Interviewer: The target is a DUF3006 domain-containing protein from Selenomonadaceae.

Target sequence: MISAYIDRYEGNLAVLLLGEEMKKVNFPREFLPEDVDEGDYIKIDIALDKEANDAAEQEALELLRD

Starting antibody Fv, with heavy (HC) and light (LC) chains each numbered sequentially: VH: EVQLVQSGAEVKKPGESLRISCKGSGYTFTYYSITWVRQMPGKGLEWMGRINPGNSRTNYSPSFQGHVTISADKSISTAYLQWSSLKASDTAMYYCARRGEFASGIGAYWGQGTLVTVSS VL: DIQMTQSPSSLSASVGDRVTITCRASQSNDYYLNWYQQKPGKAPKLLIYAASKLQSGVPSRFSGSGSGTDFTLTISSLQPEDFATYYCQQRDKSKRYTFGQGTKVEIK

Co-folded model of the target and the binder:
Amino acid sequence: MISAYIDRYEGNLAVLLLGEEMKKVNFPREFLPEDVDEGDYIKIDIALDKEANDAAEQEALELLRD
Amino acid sequence: EVQLVQSGAEVKKPGESLRISCKGSGYTFTYYSITWVRQMPGKGLEWMGRINPGNSRTNYSPSFQGHVTISADKSISTAYLQWSSLKASDTAMYYCARRGEFASGIGAYWGQGTLVTVSS
Amino acid sequence: DIQMTQSPSSLSASVGDRVTITCRASQSNDYYLNWYQQKPGKAPKLLIYAASKLQSGVPSRFSGSGSGTDFTLTISSLQPEDFATYYCQQRDKSKRYTFGQGTKVEIK
């Protein structure tokens, strides 16, 4: 889990400052919750998406059947 | 240094239009929203709304939606508060404000205020 | 919309007194609460942000506390320059901001 600060909005991007080192990243606003705003701290959870990986593998196997 | 400088006092009659201004300096204007706050004589602070100059998005208090227009001209680092038809009840002090770095809220930096008097 | 109710609406106190002002939100939320000081004829001044963090240049006799619906501004030892009106301010999840009605601190 990463703590991040929403420093500002620039058009369709939010400028996020990630972690204690405040690493800057431009993040699409459309993926932020509707109830957050500039000046808020947010939590970002990143995890392996096993379901998406399994679906991609299944699609690849179907292509090999030709 | 961050400064917000507002236009001068106005004396108007009911029914007249008015636009007051708030010029930001000492920072990148499009990086921070500008908030407008009303204070009627002898009364408390009222949040009116705000604008993000970087994308022109606005948020209005329900009490002011449809009564005022908030806008900005980013080429001259200036936000505006505008009435198309003033009422006597619009007599008040009007402040603009900007949030602080690494802070939420509306006002680490404030303009000096613009007194608007609307009377017959 | 969130509504902010300050208590008391006014108080009289002497230099050196400990002063406590409360702000109650109409509903619990996780958004930050700020405190402002305003003297007659002047723009408001930010004192406390994020419920408890002291703004740069603000004397350490000011402190803020609280969470949820109940928040407190404390002045540990009132000074002559602290006679002013104090406002709390918070936002709701619709990004609408609301000030409390204010607390006037007067000399006794």

Designer: All structures and outcomes here come from computation, not measurement.

Interviewer: What do HC Y31W, HC Y32R and LC Y32H do?

Designer: Together they are expected to help, and this variant becomes the reference. HC Y32 only grazed target E38, whereas arginine forms a salt bridge and a backbone hydrogen bond with target D7. That pairing plausibly outweighs having target R8 nearby. HC W31 rests against R8 as tyrosine did, and LC 32 makes no lasting contact either way.

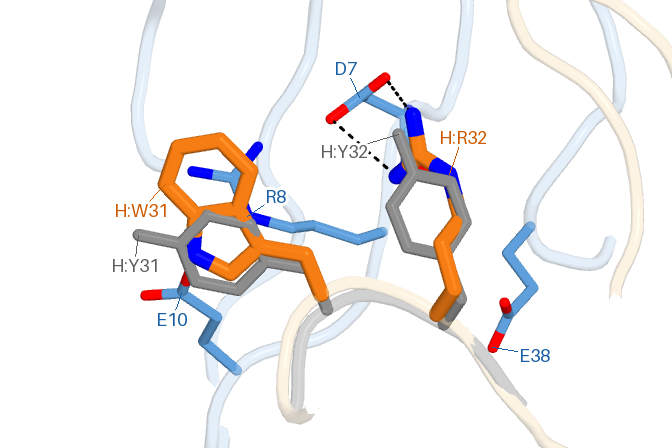
HC Y31W and Y32R beside target D7, R8, E10 and E38, with old side chains gray, new ones orange and target residues blue. Throughout, dashed lines are the polar contacts of just the one model drawn; the description keeps to bonds found in a majority of the models.

Interviewer: And HC S33L with HC S104N?

Designer: That variant is predicted to bind worse. Leucine touches target E38 but cannot hydrogen-bond to it as serine did, and HC N104 loses serine's contact with target G39. Either loss could matter.

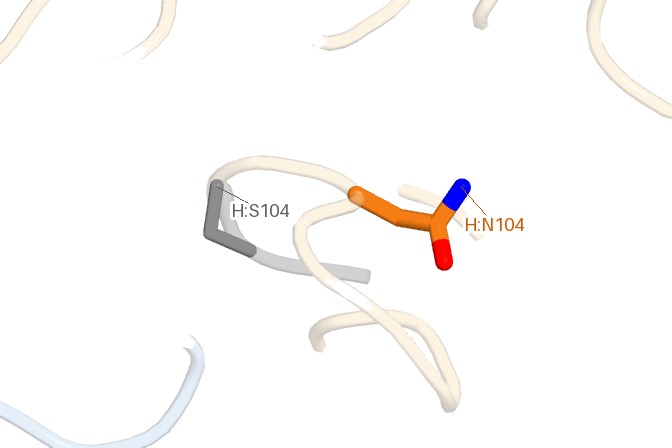
HC S104N, with no target residue close enough to draw.

Interviewer: What about HC W31Y, HC R32Y and LC K95R?

Designer: They are expected to hurt badly. No reliable pose emerges, so the new contacts are unknown. The reference's salt bridge to target D7 needs a positive charge at HC 32, which tyrosine lacks.

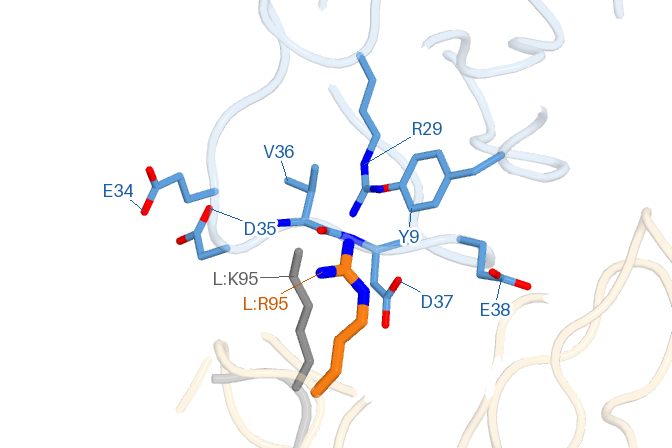
LC K95R overlaid on the reference pose, near target R29 and E34 through E38.

Interviewer: Suppose we make HC R32F and HC S104G.

Designer: Predicted binding is far worse, again without a dependable pose. Glycine removes the side chain that touched target G39, and phenylalanine cannot pair with target D7. Both variants lacking HC R32 fare poorly, suggesting that its charge matters.

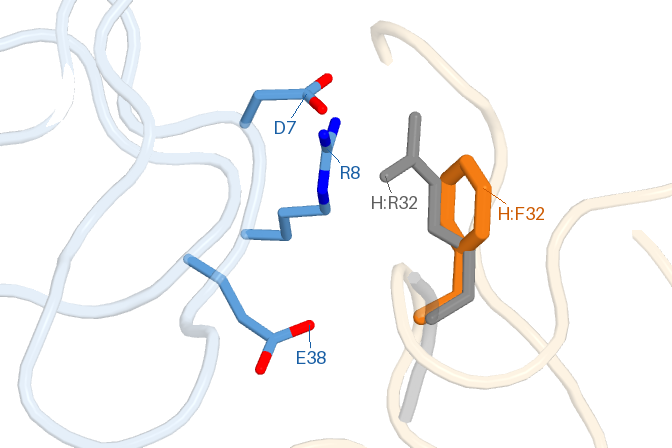
HC R32F overlaid on the reference pose, near target D7, R8 and E38.

Interviewer: How do HC W31D and HC F102M fare?

Designer: The pair is predicted to be very harmful. HC D31 gains a salt bridge to target R8 but sits near the like-charged target E10. Methionine keeps contact with target Y5 while losing phenylalanine's backbone hydrogen bond there and its packing against target L17 and M22. HC R32 also loses its backbone bond to target D7.

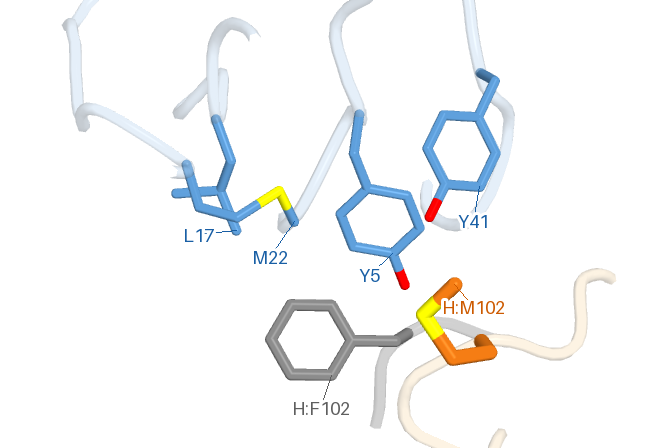
HC F102M with target Y5, L17, M22 and Y41.

Interviewer: Take HC N52T, HC R57H and HC S104E.

Designer: These are expected to hurt. Threonine leans on target Y9 instead of hydrogen-bonding to its backbone, and glutamate leaves target G39. Histidine removes a positive charge near target R29, but apparently that relief is not enough.

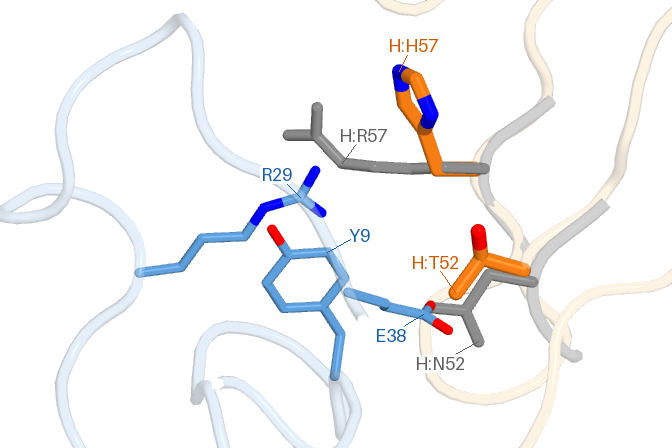
HC N52T and R57H with target Y9, R29 and E38.

Interviewer: What happens with HC R32Y, HC F102M and LC K95R?

Designer: The variant is predicted to bind much worse, and its placement is too uncertain to read contacts. Losing the HC R32 bridge to target D7 is again a suspect, though the other replacements may contribute.

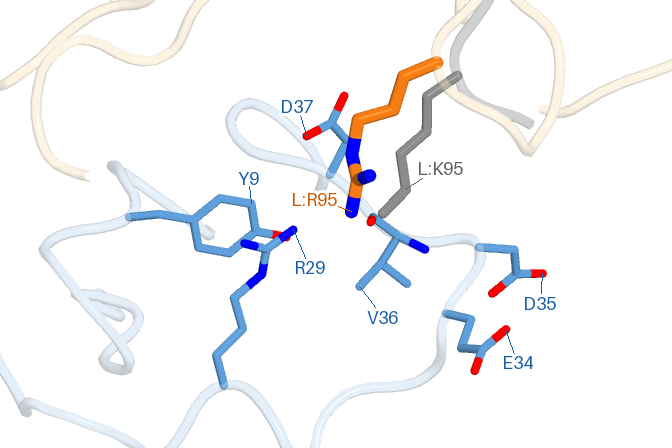
LC K95R overlaid on the reference pose, near target R29 and E34 through D37.

Interviewer: And HC T30L, HC S104T and LC Y97F?

Designer: They are predicted to be harmless, with no clear gain, so the reference stays. Threonine preserves the contact with target G39 and adds target D40, perhaps because it resembles serine. HC L30 merely brushes target Y9, and LC 97 remains marginal at target D37.

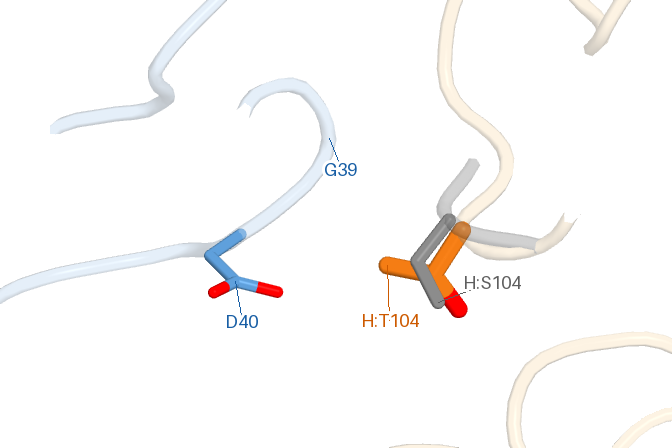
HC S104T with target G39 and D40.

Interviewer: What of HC R99Y with LC Y31K?

Designer: Expect them to hurt greatly. HC R99 hydrogen-bonded to target Y5 and the D7 backbone and formed a salt bridge with target E38; tyrosine only lies against E38. LC K31 loses tyrosine's bond to the target D35 backbone. The pose moves, and HC R57 takes over from HC R50 in pairing with target D37.

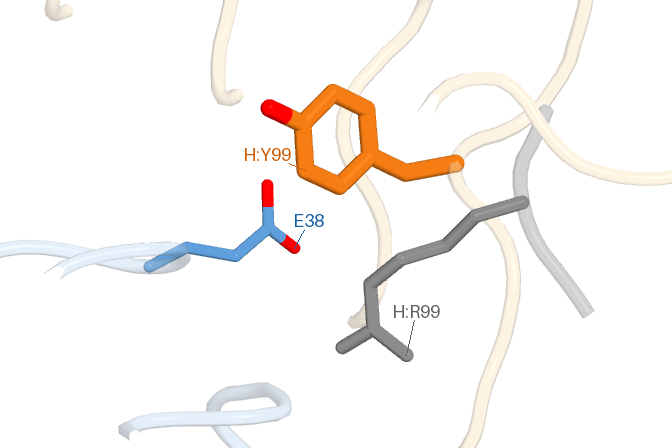
HC R99Y with target E38, the reference overlaid on the new pose.

Interviewer: And HC R99Y paired with LC R91Q?

Designer: Far worse binding is predicted, with no trustworthy pose. These arginines paired with target E38 and D40, respectively. Neutral side chains probably cannot satisfy that acidic patch as well.

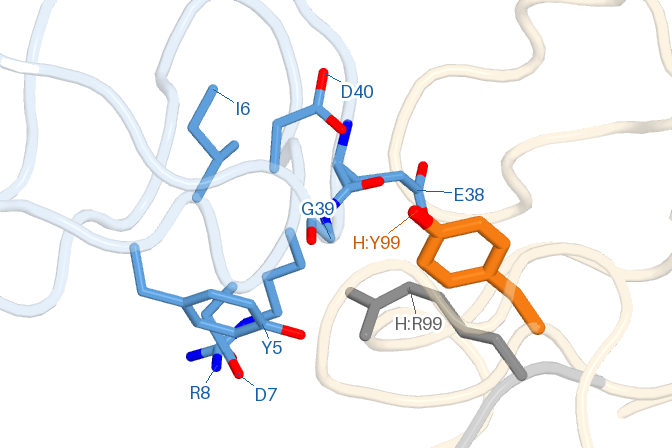
HC R99Y overlaid on the reference pose, near target Y5, D7, E38 and D40.

Interviewer: Consider HC G54D, HC A103R and LC K95R.

Designer: This variant is predicted to bind better and becomes the reference. In a shifted pose, aspartate reaches where glycine hardly could, packing against target Y9 and pairing with target R29. HC R103 trades alanine's backbone bond to target Y5 for packing along target Y5, M22 and Y41, plus a bond to the target G19 backbone. LC 95 leaves R29's like charge and gains a salt bridge to target D40. LC K95R also appeared in poor variants, so context evidently matters.

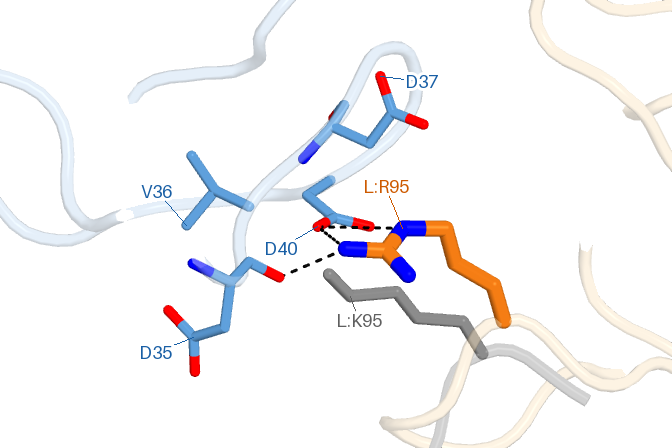
LC K95R with target D35, V36, D37 and D40, the earlier binder overlaid on the new pose.

Interviewer: What about HC F102G and HC I106G?

Designer: They are expected to help, giving a new reference. The contacts don't readily explain it: HC 102 gives up its packing against target M22, and HC 106 has no stable contact before or after. Glycines might let this loop, CDR-H3, settle more comfortably.

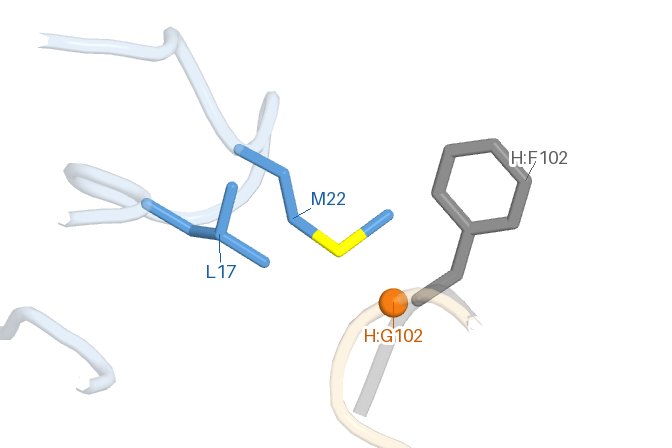
HC F102G with target L17 and M22.

Interviewer: How about HC G102Y, LC Y31V and LC R95Y?

Designer: The prediction is that they are very harmful. HC Y102 restores packing against target M22, but valine loses contact with target Y41. LC Y95 hydrogen-bonds to the target D37 and E38 backbone, yet cannot keep arginine's salt bridge to target D40, a plausible cost.

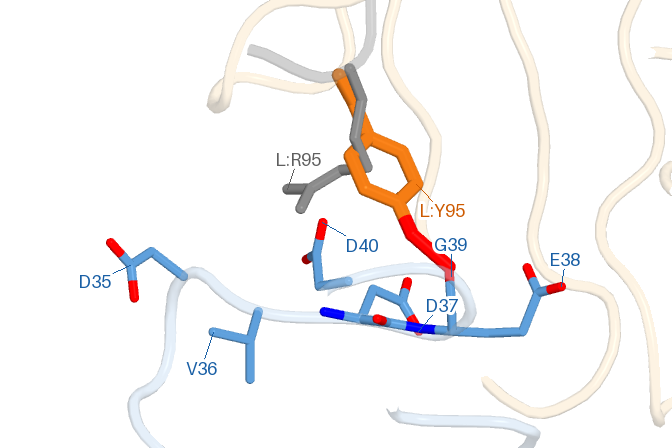
LC R95Y with target D35 through D40.

Interviewer: And HC S33N, HC R50H and HC D54N?

Designer: These are expected to hurt severely. HC 33 loses its hydrogen bonds to target E38, HC 50 its salt bridges to target D37 and E38, and HC 54 its bridge to target R29. Polarity alone seems a poor substitute for matched charge and reach.

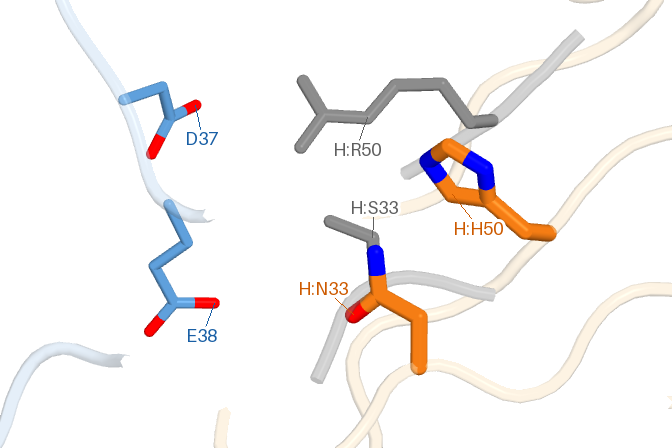
HC R50H and S33N with target D37 and E38.

Interviewer: What do HC R50W, HC G105E and LC R91L do?

Designer: That variant is predicted to bind much worse. HC W50 and LC L91 lose steady contact, giving up salt bridges to target D37, E38 and D40. HC E105 only skims target Y41, and adds negative charge facing an acidic surface.

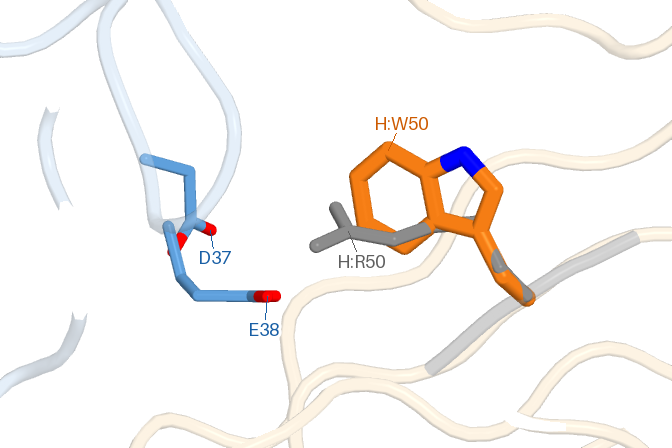
HC R50W with target D37 and E38.

Interviewer: Which design comes out best?

Designer: The one carrying HC Y31W, Y32R, G54D, F102G, A103R and I106G, with LC Y32H and K95R. It is predicted to bind far better than the start, with moderate confidence in the interface.

Final sequence: VH: EVQLVQSGAEVKKPGESLRISCKGSGYTFTWRSITWVRQMPGKGLEWMGRINPDNSRTNYSPSFQGHVTISADKSISTAYLQWSSLKASDTAMYYCARRGEGRSGGGAYWGQGTLVTVSS VL: DIQMTQSPSSLSASVGDRVTITCRASQSNDYHLNWYQQKPGKAPKLLIYAASKLQSGVPSRFSGSGSGTDFTLTISSLQPEDFATYYCQQRDKSRRYTFGQGTKVEIK

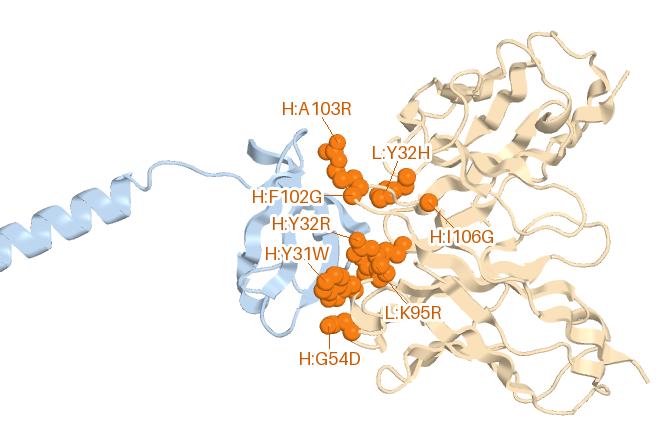
The final complex, with the target pale blue, the binder pale orange and changed side chains as orange spheres.

Interviewer: So what does this target want from a binder?

Designer: The predictions favor arginines facing its acidic residues: HC R32 and R99 at target D7, HC R50 at target D37 and E38, and LC R91 and R95 at target D40. HC R103 lies along target Y5, M22 and Y41 and reaches target E20. Target R29 suits the opposite charge, HC D54.

Around these, they favor a small hydrogen-bonding serine at HC 33, serine or threonine at HC 104, aromatics at HC 31 and LC 31, and glycines at HC 102 and 106 in the final pose. Replacements always came in groups, so individual credit is inferred. The clearest thing to avoid is exchanging those salt-bridging arginines for neutral or aromatic side chains.